User: The target is archaeal translation initiation factor 2 subunit beta: MERVSLDEAEYEVFLDRAMSRLPKGISEWSRFDVPHAVVFIEGNRTTLRNFKEIVERLNRDPQHLLRFLARELATAGTIEGTRAIFQGNFSDSVFNKLIERYVQGYVICHECGRPDTKIKKEKRIQYLICEACGARSPVKHV

The starting minibinder is: GNYATVALTADPTPDERELLDLLRARGHLDSPLTPDEGLVATFERVDGRTRPVRVRRVSAERAEAVARAYQ

Computed backbone of the complex, before any changes:
């Protein structure tokens, strides 16, 4: 049987179907769900309106996420109440991609894939420490 | 997005085999798992579409430990 190449959208739908057919005890969706960014742009400023909600869902230090986002956007950012404010114009899709990158690098365990992790600094090195499997992975400073 | 992790072995069920075949088709798995190996894969779901975000070949013992962590 000759190979059939799927485009990316079709592949992702087939993957979703395959995942949905697995027994409940093998995989578990919705255990870790990150809110979409809600963004407001006015002038040369962008407000991430649900910053606090995202930080709480990630169970991370607000300053840590802020520094990551500011670095990736190459701009200045500040926390104001429940919001984060950045210089420049950035869409919600930009924030969603950056938040996904943050989750992959700083939240999910590199060994077991669980999000039950914390970041600790030891002698100028930041580690992602998994409370489920005990793995310790060095991560880049933000 | 929503995240899920699956641990797979060299003796998959038919449904698990379908998932392995999809991962293999896109190069996430270069060779079949030996009996001493497993696969730990993490996926993100958005709007009915799912993509792999991390796929790791591991020992069978490690795959079993990961599976227990999700029970």

Where do they meet?

Advisor: The site spans the target's helix from Asp7 to Arg21, the following loop with Trp29 and Phe32, a helical patch from Glu100 to Gln104, and loops around Cys112 and Cys133. Every structure and outcome here is computed, and none is measured. Each mutant is compared with the parent sequence, the best design so far.

User: What does Glu18Leu do in the binder's first helix?

Advisor: The predicted effect is neutral, so the parent stays. Leucine keeps the contact with target Ala18 but loses salt bridges to target Arg17 and Arg21, which seem dispensable.

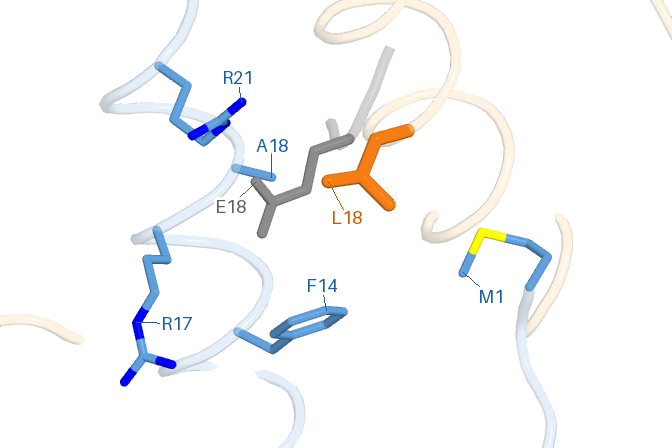
Glu18Leu near target Arg17, Ala18 and Arg21, with the old side chain gray, the new one orange and target residues blue. The close-ups each come from a single predicted structure, whose polar contacts are dashed; the text goes by what most predictions agree on, which may be fewer bonds.

User: And Arg45Asp, on the second strand?

Advisor: It ranks worse, and the mutant cannot be placed reliably. The arginine pairs with target Asp16 and rests on target Trp29; aspartate would probably be repelled by that acid.

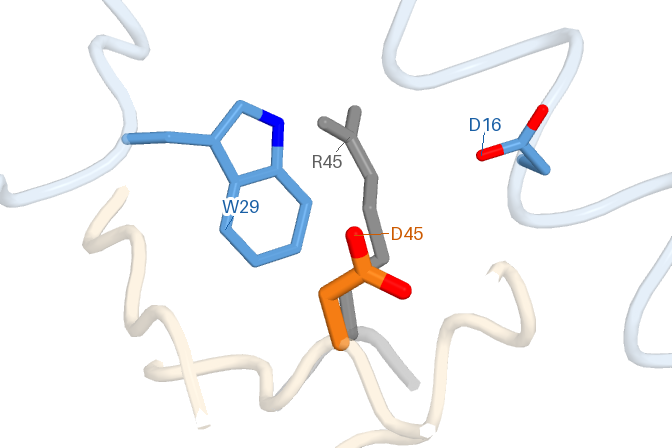
Arg45Asp with target Asp16 and Trp29.

User: What about Tyr70Glu, in the second helix?

Advisor: Computed binding holds level, and tyrosine stays. Hydrogen bonds to the backbone of target Gly113 and Arg114 give way to a salt bridge with Arg114, perhaps an even trade.

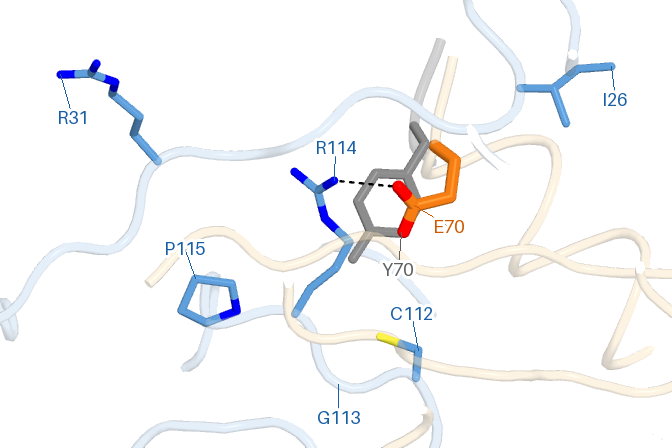
Tyr70Glu with target Gly113 and Arg114.

User: Arg54Ser, on the third strand?

Advisor: It ranks about the same and is not kept. Arginine bonds to the target's Gln104 backbone and touches its His110. Serine finds the target's Glu111 backbone and Cys112 instead, which may compensate.

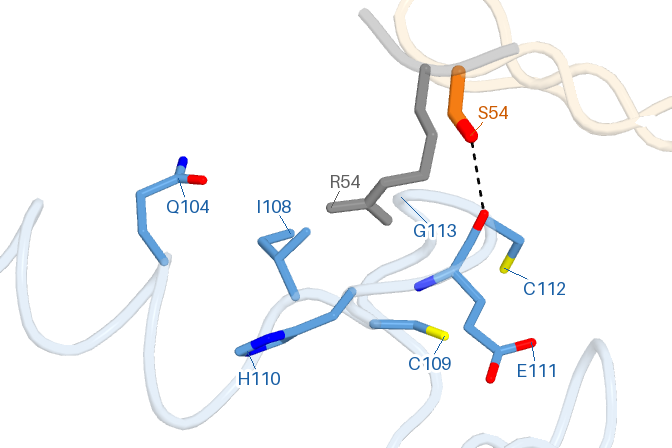
Arg54Ser with target Gln104, His110, Glu111 and Cys112.

User: How does Phe43Leu fare on the second strand?

Advisor: Predicted binding is essentially unchanged, so phenylalanine remains. Leucine no longer reaches target Trp29 but still covers target Leu15 and Met19, apparently enough for this hydrophobic patch.

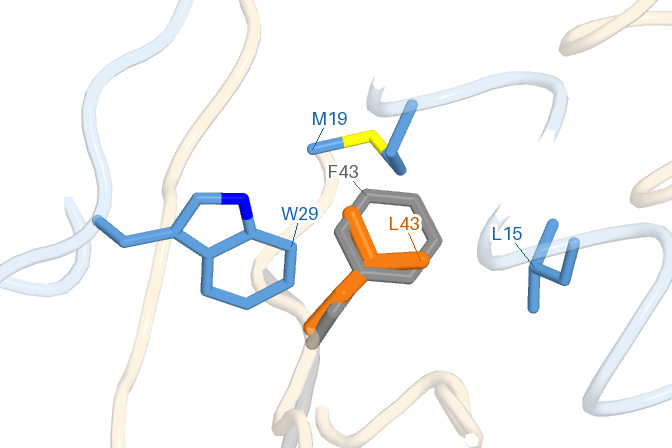
Phe43Leu with target Leu15, Met19 and Trp29.

User: And Ala69Trp, in the second helix?

Advisor: The predicted effect is negligible, and the parent stands. Tryptophan lies along target Glu131 to Gly134, but the backbone hydrogen bond to target Arg114 disappears. Extra contact need not bring a gain.

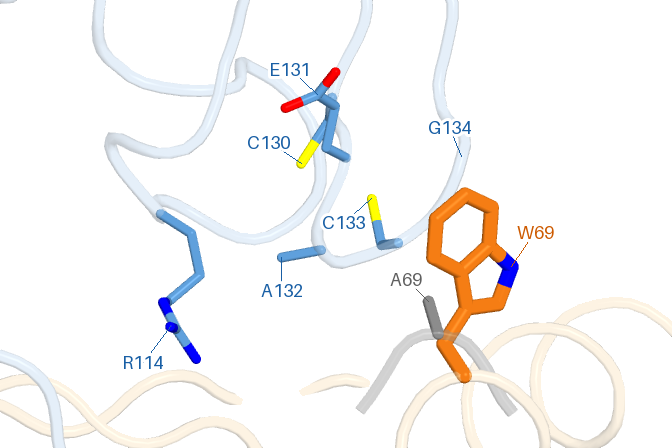
Ala69Trp with target Arg114 and Glu131 to Gly134.

User: What happens with Glu44Met, on the second strand?

Advisor: It is predicted to boost binding and becomes the parent sequence. Glutamate sits close to target Glu100, acid against acid. Methionine keeps the contact without the charge, probably relieving repulsion.

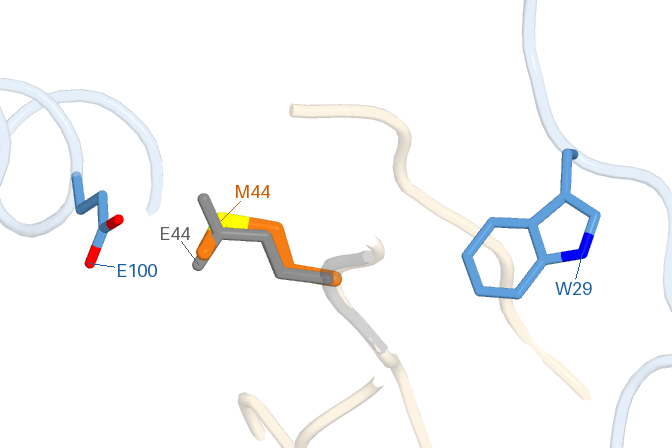
Glu44Met with target Trp29 and Glu100.

User: Asn2Arg, on the first strand?

Advisor: Computed binding goes up, and the substitution is carried forward. Asparagine only grazes the target's loop from Trp29 to Asp33. Arginine lies against Trp29, bonds to the Ser30 backbone and pairs with Asp33, so its length and charge both seem useful.

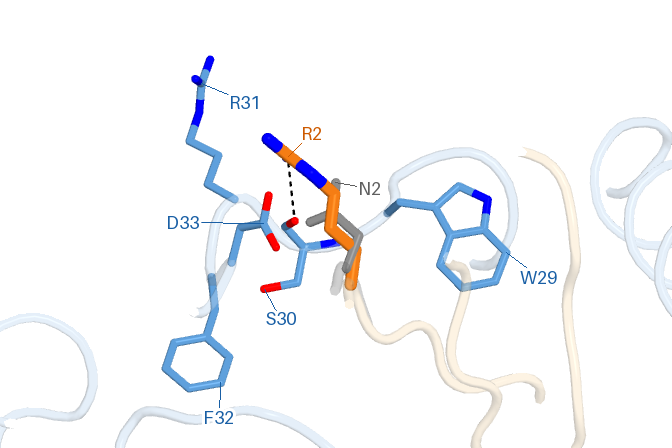
Asn2Arg with target Trp29, Ser30 and Asp33.

User: What of Arg51Met, on the third strand?

Advisor: The predicted effect is strongly negative. Arginine touches target Glu12 and forms a salt bridge with target Glu100, whereas methionine hardly reaches the surface. This acidic spot seems to want a positive charge.

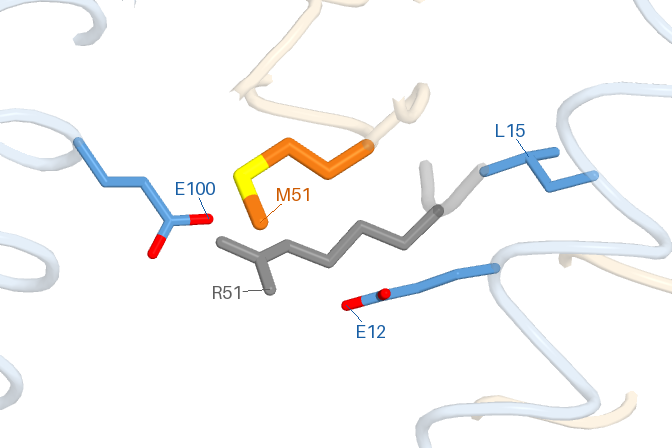
Arg51Met with target Glu12, Leu15 and Glu100.

User: What about Ala4Asn, Leu19Ile and Ala69Ile together?

Advisor: This mutant ranks better and becomes the parent sequence. On the first strand, Asn4 keeps target Trp29 and adds a hydrogen bond to the target's Glu28 backbone. In the first helix, Ile19 extends its contact from target Met19 to target Ala18 and Leu22. Ile69 trades a backbone hydrogen bond for packing against target Cys112, Arg114 and Cys133. No single substitution can take the credit.

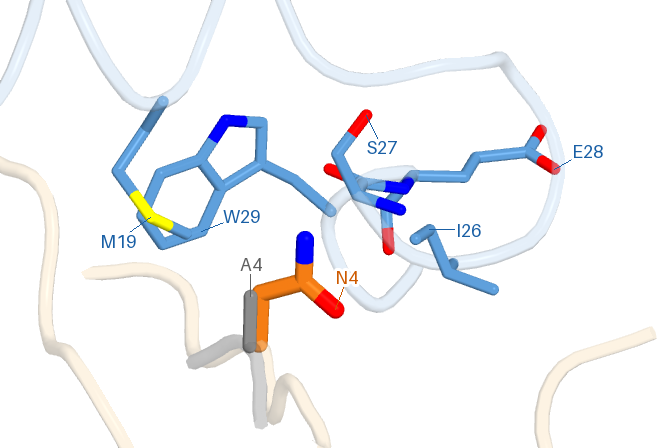
Ala4Asn with target Glu28 and Trp29.

User: And Tyr3Leu, on the first strand?

Advisor: Computed binding goes down sharply. Tyrosine nestles among target Phe32, Val103, Gln104 and Ile108 and hydrogen-bonds to Gln104. Leucine keeps the backbone bond to target Ser30 but otherwise touches just target Val34, probably leaving the pocket underfilled.

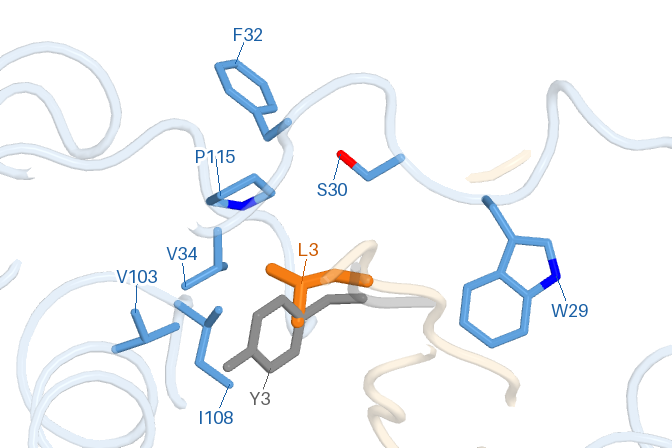
Tyr3Leu with target Phe32, Val34, Val103 and Ile108.

User: Arg56Val, on the third strand?

Advisor: It ranks far worse. Arginine holds target Glu111 through packing, a salt bridge and a hydrogen bond to its backbone. Valine merely brushes target His110, presumably lacking both the reach and the charge.

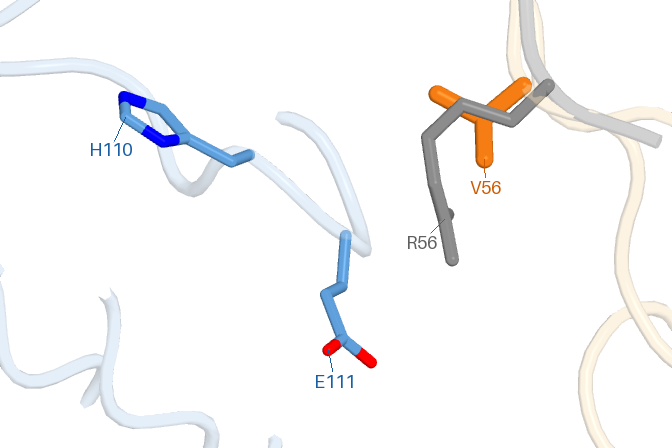
Arg56Val with target His110 and Glu111.

User: How do Arg2Phe, Phe43Leu and Pro52Ala fare together?

Advisor: They are predicted to diminish binding. Phe2 touches target Arg31 and Asp33 but has no salt bridge, and Leu43 retains only target Met19. On the third strand, Ala52 makes little contact, like the proline. Phe43Leu alone is neutral in an earlier parent, which casts suspicion on the lost charge without isolating it.

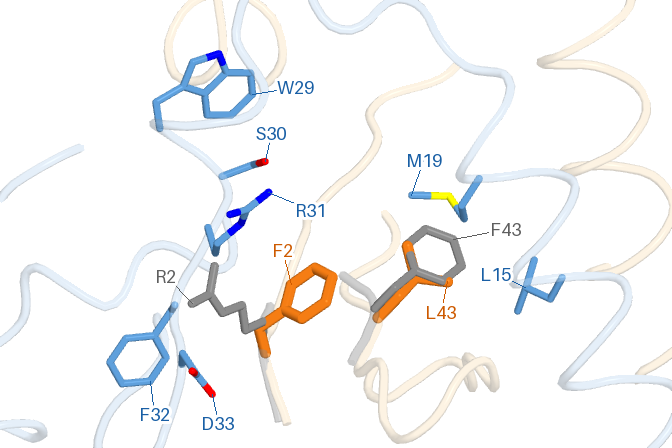
Arg2Phe and Phe43Leu with target Leu15, Met19, Arg31 and Asp33.

User: What does Arg45Leu do?

Advisor: The predicted effect is large and negative. Leucine loses target Trp29 and the salt bridge to target Asp16. Since both a neutral and an acidic replacement rank worse, arginine's own charge and reach probably matter.

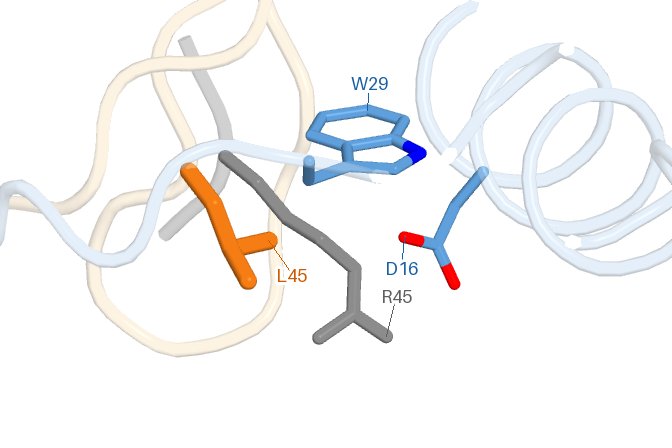
Arg45Leu with target Asp16 and Trp29.

User: And Tyr70Met?

Advisor: Computed binding goes down. Methionine still lies against target Arg114 but loses the hydrogen bond that tyrosine now makes to the target's Cys112 backbone. Unlike glutamate earlier, it offers no salt bridge in exchange, which may explain the difference.

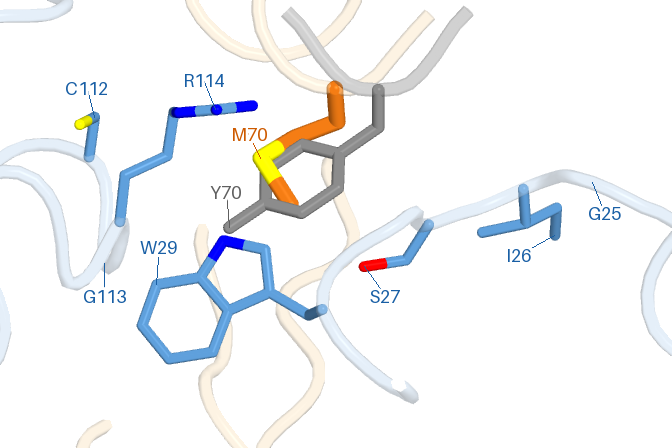
Tyr70Met with target Cys112 and Arg114.

User: What about Tyr3Phe, Asn4Gln and Leu23Glu together?

Advisor: The mutant ranks much worse. Phe3 stays in the pocket but loses its hydrogen bonds to target Gln104 and Ser30. Gln4 bonds to target Ser27 and Trp29 instead of Glu28. In the first helix, Glu23 bonds to target Tyr11, which leucine only skims. The missing tyrosine hydroxyl is one possible cause, but the three effects cannot be separated.

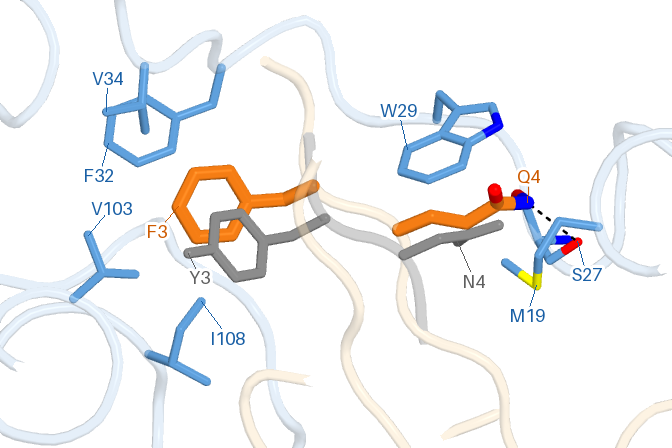
Tyr3Phe and Asn4Gln with target Ser27, Trp29, Phe32, Val103 and Ile108.

User: And Glu16Met with Arg45Trp and Tyr70Glu?

Advisor: They are predicted to diminish binding greatly. Met16, in the first helix, turns a glancing touch on target Leu22 into packing. Trp45 keeps target Trp29 but loses the salt bridge to target Asp16. Glu70 makes just a backbone hydrogen bond with target Arg114. The other substitutions at position 45 make Arg45Trp the likeliest cause, though it is untested alone.

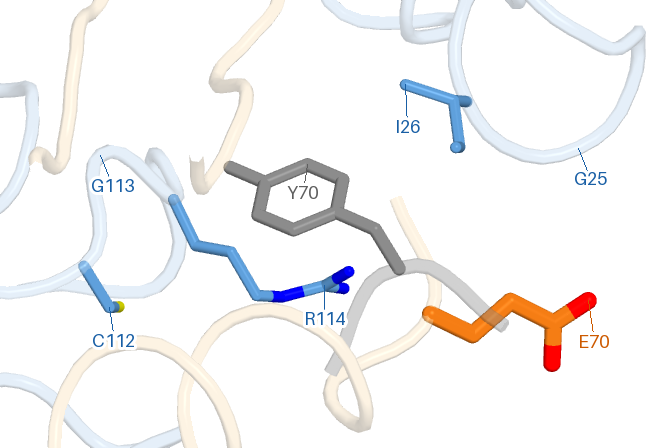
Tyr70Glu with target Cys112, Gly113 and Arg114.

User: What happens with Pro52Arg?

Advisor: It ranks far worse, with no trustworthy binding geometry. Proline has only faint contact with target Tyr11 and Leu15, so lost contacts do not explain this. Arginine may be too bulky here or may disturb the strand.

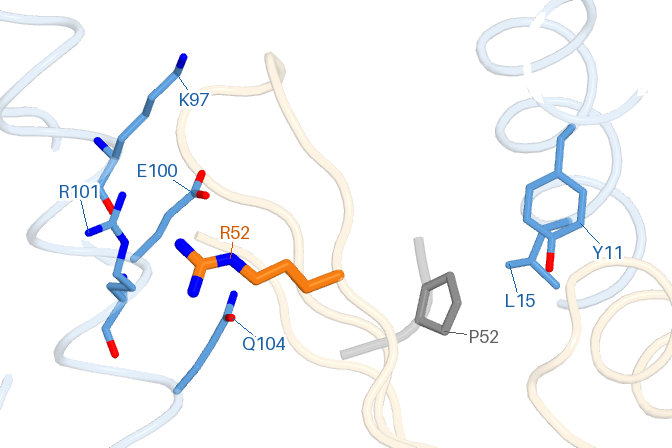
Pro52Arg overlaid on the parent's pose, with target Tyr11, Leu15 and Glu100.

User: And Leu22His, in the binder's first helix?

Advisor: The predicted effect is negative. Both residues touch target Tyr11, Phe14 and Leu15 and keep a backbone hydrogen bond to Tyr11, so the contacts give no explanation. Polar histidine may simply suit this oily patch less well.

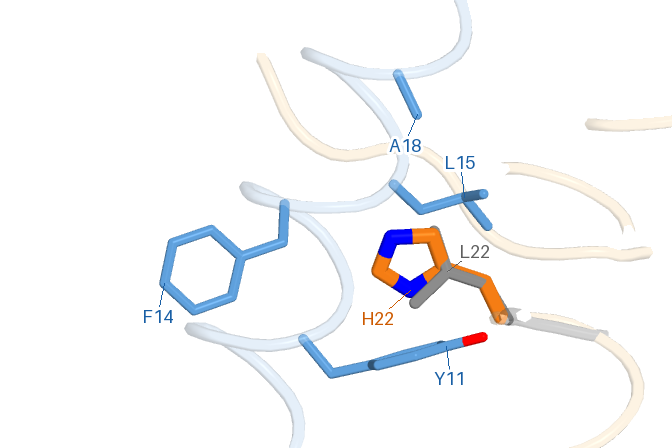
Leu22His with target Tyr11, Phe14 and Leu15.

User: Which design is best overall?

Advisor: The one carrying Glu44Met, Asn2Arg, Ala4Asn, Leu19Ile and Ala69Ile ranks far better than the start, and its interface is predicted with confidence.

Its sequence is: GRYNTVALTADPTPDEREILDLLRARGHLDSPLTPDEGLVATFMRVDGRTRPVRVRRVSAERAEAVARIYQ

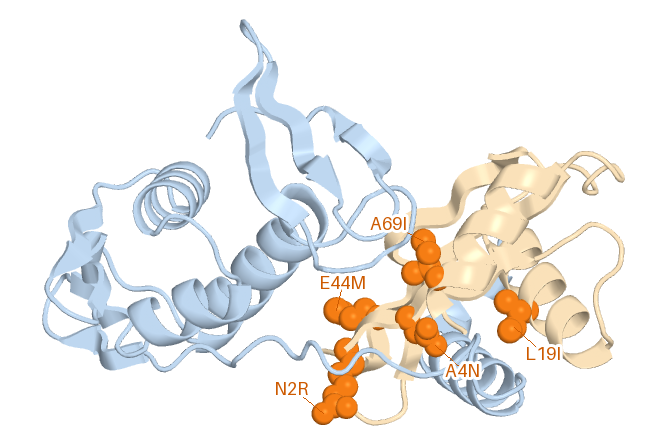
The final complex, with the target pale blue, the binder pale orange and side chains that differ from the start as orange spheres.

User: What does this target want from a binder?

Advisor: The predictions favor arginines facing its acids: binder Arg45 at target Asp16, Arg51 at Glu12 and Glu100, Arg56 at Glu111, and Arg2 at Asp33. They also favor Tyr3 in the target's Phe32, Val103 and Ile108 pocket, hydrophobic residues at binder positions 22 and 43, and a polar interaction from position 70 to the target's Cys112 to Arg114 loop. Asn4, Ile19 and Ile69 are supported only as a group.

Binder positions 18 and 54 appear more forgiving. The predictions argue against an acid at 44 or 45, uncharged replacements at 45, 51 or 56, leucine at 3, histidine at 22 and arginine at 52.